Fitting a nanobody to a Streptosporangium homeodomain-like protein

How does a binder grip a largely helical surface where greasy side chains lie among histidines and acids? Burying hydrocarbon is favorable, but polar groups that lose their water need new partners. That is the problem posed by our target, a homeodomain-like domain-containing protein from Streptosporangium. Nothing here is measured: every structure and outcome is a computed prediction.

Target sequence: MTEPERVPFLVPDHVTQLIREHLVCITEIAERTQVTKQAVSQWVDRYPEFADLIVVELGRGPLFWWPQVQALLAELGVPNRKAAEAQKKRHGRQGARS

Starting nanobody: EVQLVESGGGLVEAGGSLRLSCVASGLIRRIIVMAWFRQVPGQEREFVSHIIWQLGTTYYADSVKGRFTISRDNAKNAMYLQMNELKPDDTAVYYCAASTPLSLRVLSPEAYQFWGQGTQVTVSS

Folding the sequences together gives this model.
Amino acid sequence: MTEPERVPFLVPDHVTQLIREHLVCITEIAERTQVTKQAVSQWVDRYPEFADLIVVELGRGPLFWWPQVQALLAELGVPNRKAAEAQKKRHGRQGARS
Amino acid sequence: EVQLVESGGGLVEAGGSLRLSCVASGLIRRIIVMAWFRQVPGQEREFVSHIIWQLGTTYYADSVKGRFTISRDNAKNAMYLQMNELKPDDTAVYYCAASTPLSLRVLSPEAYQFWGQGTQVTVSS
């Protein structure tokens, strides 16, 4: 009986799904946090804790693990949501309702 | 860096239970995956179970599924392995491991950069 052996280093389906859902670039962080890509890049440059969360550096930019980014943003209070919301009110925007 | 310390090993009769603990310290914010491996002398380390740290998602080797439960305590930075219905074949040194990068090879020891010293589990028949 010779079958293709299930090799221990094969990627389980749940790992593949987690990567699709949670491995994020700067663009995706910006979309999820409702800020510009430049703002996210500035976080990475200014906060050592943020830069420490880079999982891998690619030619197209760094990748992060979203649950870690999300926890750090909450800890740091970044983005400053109250200031961003006040700025939107001064420009007369109806926010992201559209 | 990250330091891992296992505890809870010992001698137990077949059918019994043990609970292993692994406490992480140091730069633990970057841990993505924590895992248990085991090793019998003369054999390679065998994957037992892992947990995706911030998400709580778990995965088990077929040989322990239904008998072992991996869990975590974020407040204590600890991971546990509850081992029930122990068999003589479960006899091994059990290692706690942690990975900071996400690797596609998470069932392989090469995916893990930090290791504990190991704790002996011996199951007598």

Numbering runs sequentially along each chain, with no antibody scheme. Replacements are always in the nanobody, whose binding loops are CDR1, CDR2 and CDR3. Each candidate is compared with the parent sequence, the best design so far. The first parent has no reliable pose, so we cannot say what its residues touch.

Q: Is predicted binding stronger or weaker with Ile31Gly + Ile32Val in CDR1 + Ser103Gly in CDR3?

A: Weaker, and still without a reliable pose. Two new glycines may leave the loops too flexible.

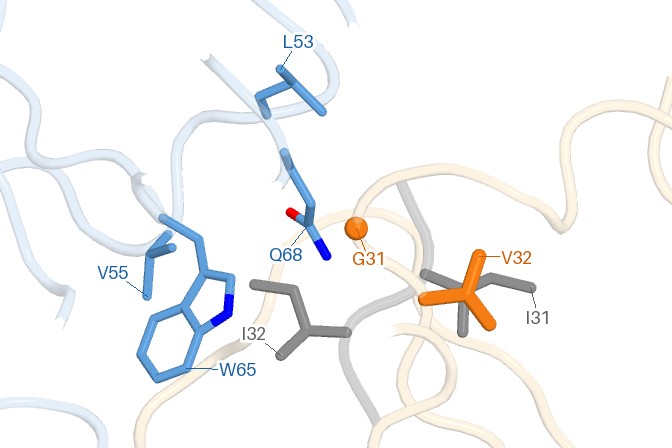
Ile32Val and Ile31Gly beside target Leu53, Val55, Trp65 and Gln68, with old side chains gray, new ones orange and target residues blue. These views use one predicted model apiece and draw its polar contacts as dashes; the description keeps to bonds found in a majority of the models.

Q: What is the expected outcome of Arg30Ser + Ile31Ser in CDR1 + Leu55Trp in CDR2?

A: Binding is likely impaired. CDR1 gives up a charge and a hydrophobic group while CDR2 gains bulk, but no contacts emerge to explain the result.

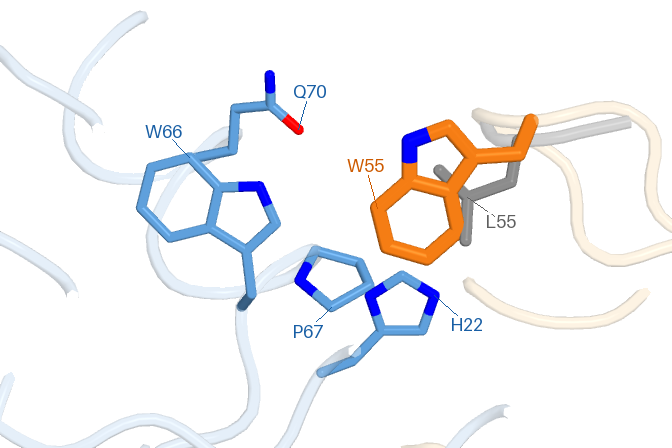
Leu55Trp near target His22, Trp66 and Pro67, with the old binder laid onto the new pose.

Q: Does Ile52Gly + Thr57Ser in CDR2 + Pro101Asn in CDR3 improve predicted binding?

A: No, it declines, and the placement stays uncertain. All three replacements remove hydrocarbon, possibly leaving less to bury.

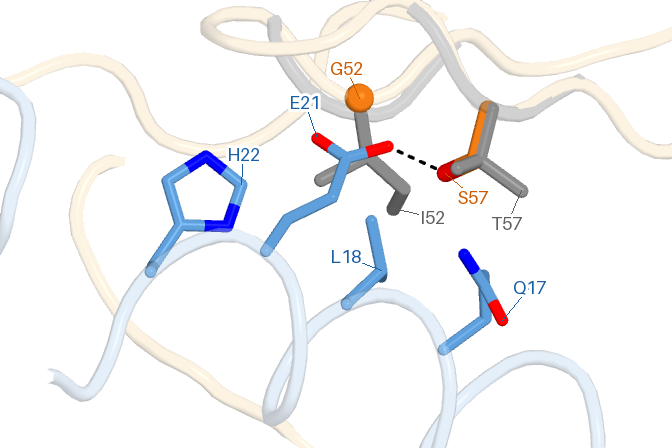
Thr57Ser and Ile52Gly near target Leu18, Glu21 and His22, with the old binder laid onto the new pose.

Q: If CDR3 acquires Ser103Trp + Ser108Trp, which way does modelled binding move?

A: Probably nowhere. Two large rings are not enough to settle the nanobody on the target.

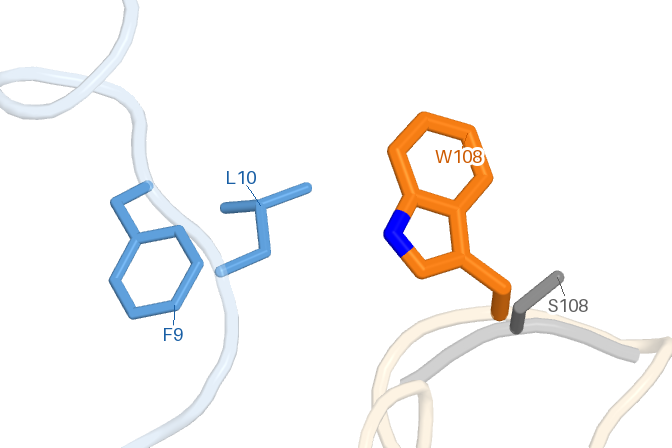
Ser108Trp beside target Phe9 and Leu10.

Q: Should we avoid Ile52Lys in CDR2 + Pro101Phe + Arg105Tyr in CDR3?

A: Yes, predicted binding drops. With no trustworthy pose, we cannot tell whether the relocated charge or the new rings are responsible.

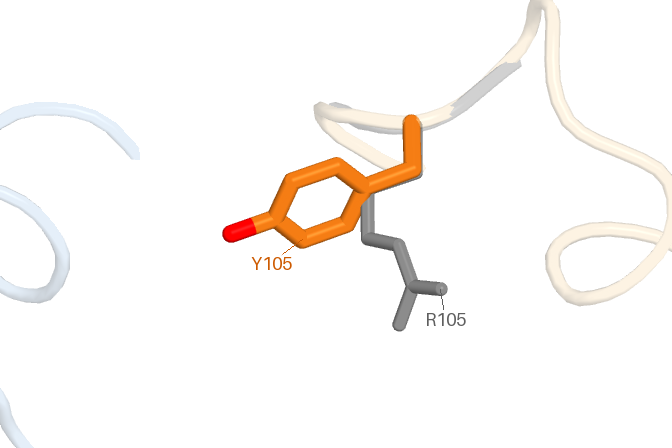
Arg105Tyr, with the old binder laid onto the new pose and no target residue close enough to draw.

Q: Stronger or weaker: what is predicted for Gln54Leu in CDR2 + Leu102Ile + Val106Ser in CDR3?

A: Stronger, and this becomes the parent sequence. A credible pose appears: Leu54 rests against target Pro67 and Gln68, Ile102 meets target Ile19 and Trp65, and Ser106 grazes target Val15. Aliphatic side chains plausibly suit these largely nonpolar partners, though the three replacements share the credit.

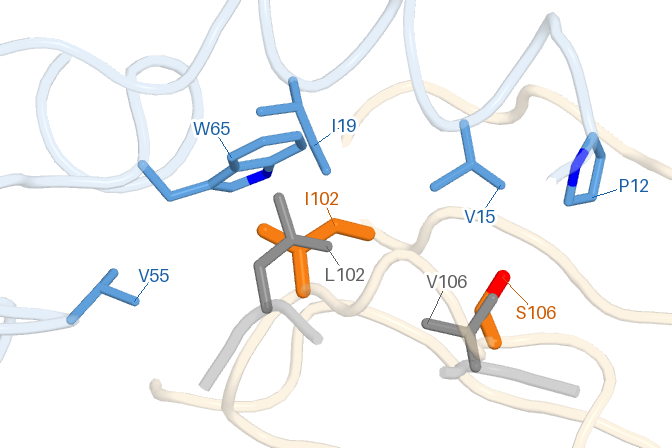
Leu102Ile and Val106Ser among target Pro12, Val15, Ile19, Val55 and Trp65.

Q: What should we expect from Ile31Pro + Tyr59Phe + Leu104Ile? The backbone of Ile31 hydrogen-bonds to target Gln68, Tyr59 in CDR2 lies against target Pro12 and His14, and Leu104 in CDR3 touches target Val11 and Ile19.

A: Binding is likely much impaired, and the pose dissolves. Proline restricts the backbone and lacks an amide hydrogen, so it may disturb the link to Gln68, although the subtler replacements could also matter.

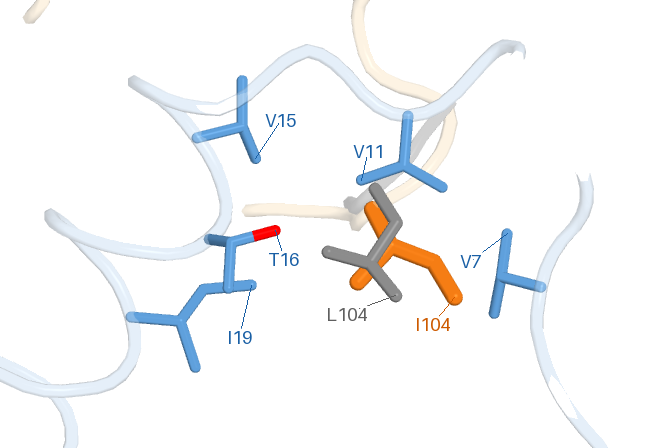
Leu104Ile beside target Val11, Val15, Thr16 and Ile19.

Q: Leu54 covers target Pro67 and Gln68, and Ile102 covers target Ile19 and Trp65. Does Leu54Asp + Ile102Tyr improve modelled binding?

A: No, it declines sharply, leaving no reliable pose. Burying a carboxylate against proline is probably costly, and tyrosine may not fit where isoleucine does.

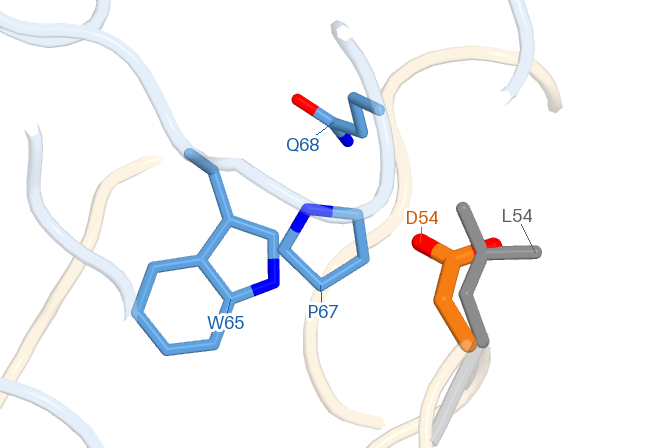
Leu54Asp near target Trp65, Pro67 and Gln68, with the variant laid onto the earlier pose.

Q: Arg30 leans on target Asp52, its backbone and that of Ile31 bond to target Gln68, and Leu104 touches target Val11 and Ile19. Where does predicted binding go with Arg30Thr + Ile31Tyr + Leu104Phe?

A: Far downward, and the placement becomes uncertain. Threonine removes a positive charge beside an acid, and the two rings may crowd the interface.

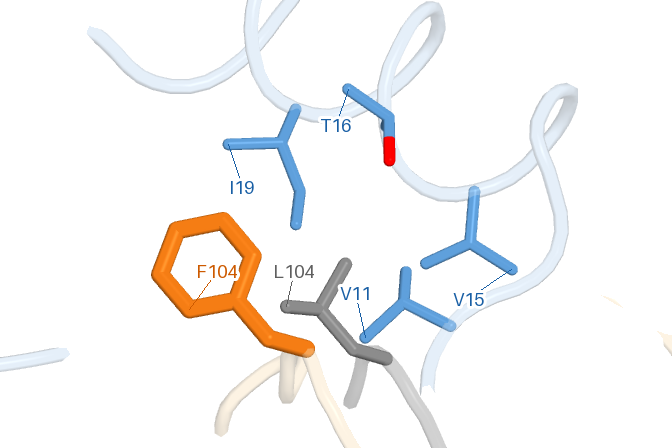
Leu104Phe beside target Val11, Val15, Thr16 and Ile19.

Q: Should we avoid Leu55Ala + Ile102Phe + Ser103Arg? Leu55 sits against target His22 and Pro67, Ile102 against target Ile19 and Trp65, and Ser103 just reaches target Val15.

A: Yes, predicted binding drops steeply and the pose is lost. Alanine may leave a gap, arginine brings charge toward a valine, and a second aromatic at 102 hints that shape matters there.

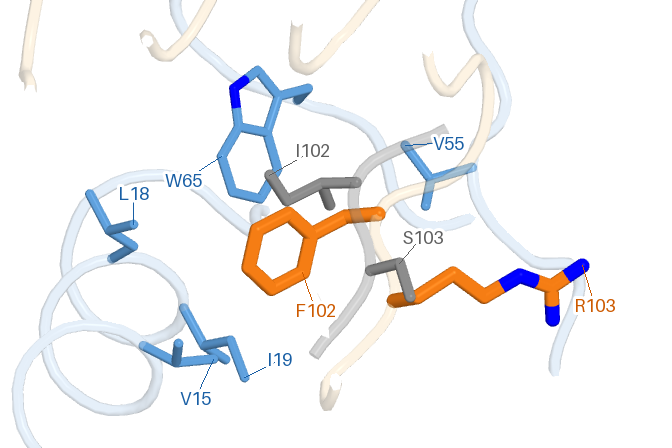
Ile102Phe and Ser103Arg among target Val15, Leu18, Ile19, Val55 and Trp65.

Q: With Leu55 on target His22 and Pro67, and Ser106 brushing target Val15, is Leu55Tyr + Ser106Ile predicted to be stronger or weaker?

A: Much weaker, with no dependable pose. Both side chains grow, and either could hold the surfaces apart.

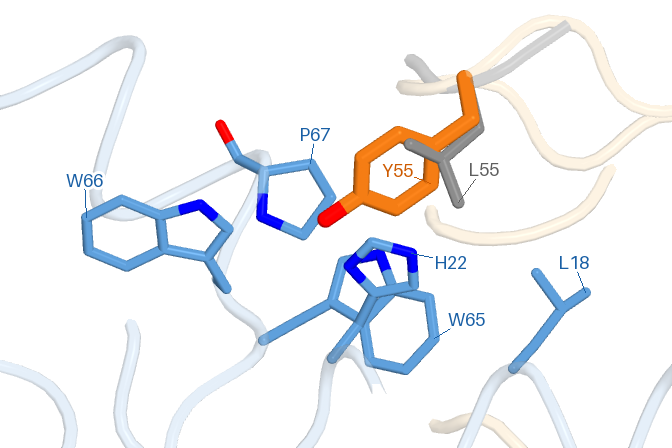
Leu55Tyr near target Leu18, His22, Trp65 and Pro67, with the variant laid onto the earlier pose.

Q: What is expected of Thr57Val + Tyr59Asp + Leu104Val? Thr57 grazes target Leu18, Tyr59 meets target Pro12 and His14, and Leu104 meets target Val11 and Ile19.

A: Binding is likely impaired, and the pose is again unclear. Aspartate removes a packing ring and adds negative charge not far from target Asp13, which may be the main cost.

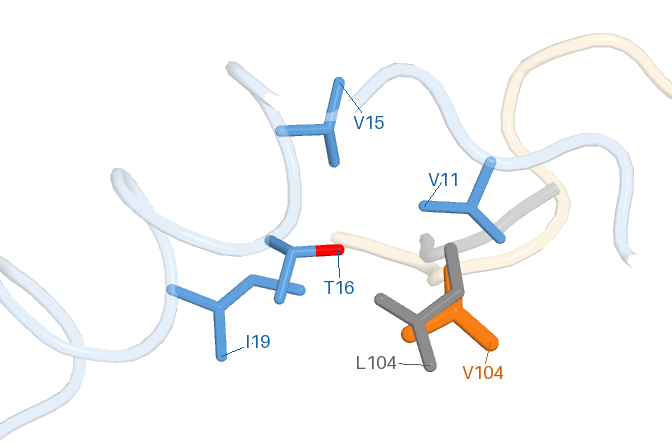
Leu104Val beside target Val11, Val15, Thr16 and Ile19.

Q: Ile52 contacts target Leu18, and Leu55 contacts target His22 and Pro67. Does Ile52Phe + Leu55Tyr improve predicted binding?

A: No, it declines greatly, and no pose holds. Tyr55 features in a second large loss, suggesting that CDR2 has little room for a ring there.

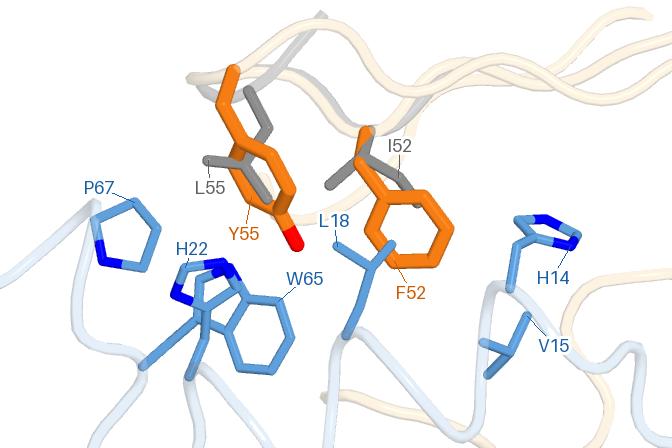
Leu55Tyr and Ile52Phe among target His14, Leu18, His22, Trp65 and Pro67.

Q: Pro101 skims target Val55, while Leu104 touches target Val11 and Ile19. Which way does Pro101Met + Leu104Pro move modelled binding?

A: Upward, giving a new parent sequence. Met101 packs against Val55, and Pro104 keeps Ile19 while releasing Val11. Thr57 now settles onto target Leu18, and Ile102 adds target Val15. Moving the proline may reshape CDR3 for a closer fit, which isoleucine, phenylalanine or valine at 104 would not do in the same way.

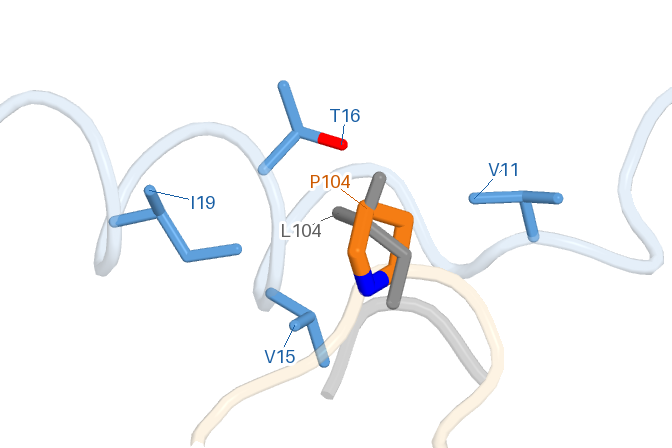
Leu104Pro beside target Val11, Val15, Thr16 and Ile19.

Q: Should we avoid Thr57Val + Ser106Val + Leu107Tyr? Thr57 rests on target Leu18, Ser106 brushes target Pro12 and Val15, and Leu107 in CDR3 lies on Pro12.

A: Not necessarily; the prediction is about neutral, so the parent stays. Val57 keeps Leu18, Val106 presses on Val15 and Tyr107 keeps Pro12. Much the same surface seems to be covered.

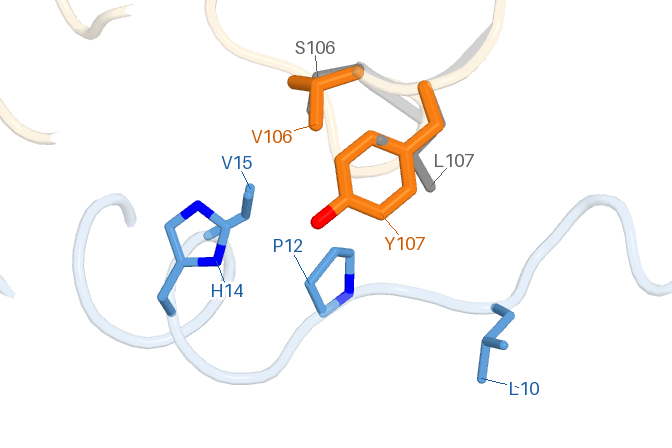
Leu107Tyr and Ser106Val beside target Leu10, Pro12, His14 and Val15.

Q: Arg105 has no steady target contact, Ser106 brushes target Pro12 and Val15, and Leu107 lies on Pro12. Is Arg105Gly + Ser106Val + Leu107Tyr predicted to be stronger or weaker?

A: Stronger, and it becomes the parent sequence. Val106, the starting residue restored, meets Val15. Tyr107 now packs against and hydrogen-bonds to target Asp13 and His14, while Met101 loses target Val55. Gly105 makes no steady contact, but may let the loop turn the tyrosine toward these polar partners. That remains an inference, since the previous candidate also differs at 57.

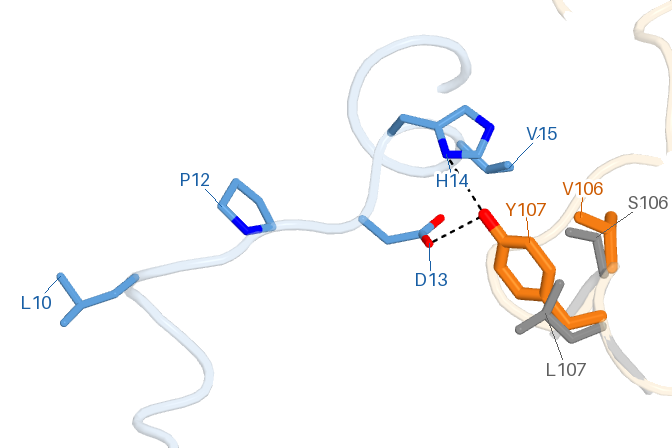
Leu107Tyr and Ser106Val beside target Pro12, Asp13, His14 and Val15.

Q: What do we expect from Leu54Arg + Tyr59Ser + Tyr107Trp? Leu54 covers target Pro67 and Gln68, Tyr59 touches target His14, and Tyr107 bonds to target Asp13 and His14.

A: Binding is likely much impaired, with no reliable pose. Tryptophan lacks the tyrosine hydroxyl, serine gives up a ring, and position 54 again takes a charge, so several losses may add up.

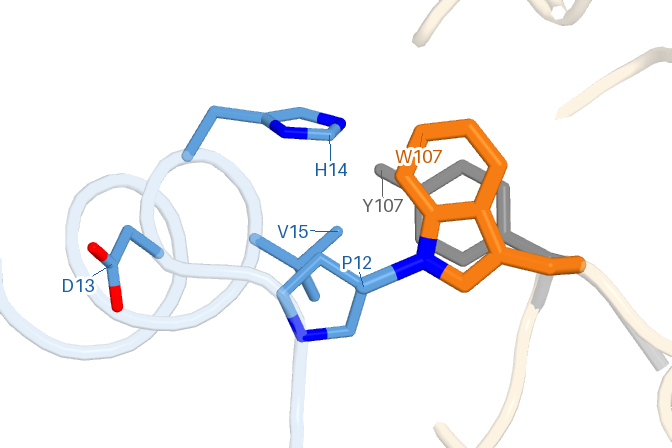
Tyr107Trp beside target Pro12, Asp13, His14 and Val15.

Q: Arg29 in CDR1 touches target Leu53, bonds through its backbone to target Gln68 and forms a salt bridge with target Glu75. Leu55 nestles among target Leu18, His22 and Pro67. Does Arg29Pro + Leu55Phe improve predicted binding?

A: No, it falls sharply and the pose is lost. Proline cannot make the salt bridge and may distort the backbone, while another ring at 55 may crowd its neighbors.

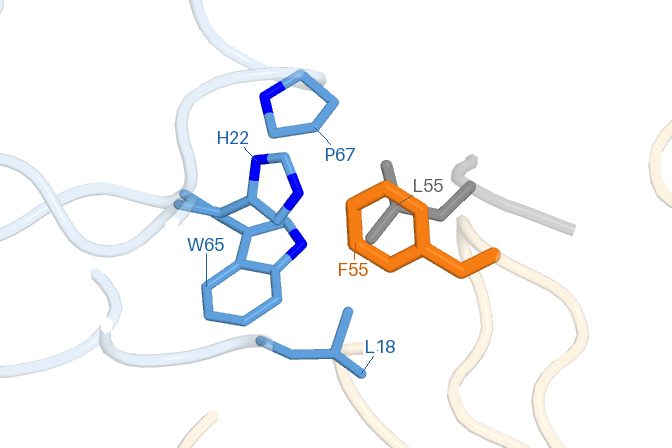
Leu55Phe among target Leu18, His22, Trp65 and Pro67.

The best design overall carries Gln54Leu + Pro101Met + Leu102Ile + Leu104Pro + Arg105Gly + Leu107Tyr. Its predicted binding is far better than that of the start, though confidence in its interface is only moderate.

Final nanobody: EVQLVESGGGLVEAGGSLRLSCVASGLIRRIIVMAWFRQVPGQEREFVSHIIWLLGTTYYADSVKGRFTISRDNAKNAMYLQMNELKPDDTAVYYCAASTMISPGVYSPEAYQFWGQGTQVTVSS

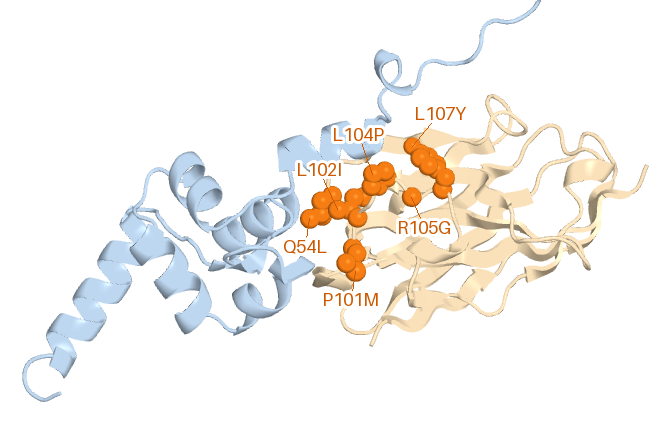
The final complex, with the target pale blue, the nanobody pale orange and side chains that differ from the start as orange spheres.

What does this target want? The predictions favor aliphatic side chains at the center: nanobody Ile102, Pro104 and Val106 over target Val15, Ile19 and Trp65, with Ile32 on target Val55 and Trp65. In CDR2 they favor leucines at 54 and 55 around target Pro67, and a small branched residue at 57 on target Leu18.

At the edges they favor polar partners: nanobody Arg29 for target Glu75, Arg30 for target Asp52, an undisturbed CDR1 backbone for target Gln68, and tyrosines at 59 and 107 by target His14, the latter also bonding to Asp13, perhaps helped by Gly105. They disfavor candidates with charge at 54, rings at 55 or 102, proline at 29 or 31, or small polar residues at 59. Because every replacement is tested in company, each of these preferences is an inference.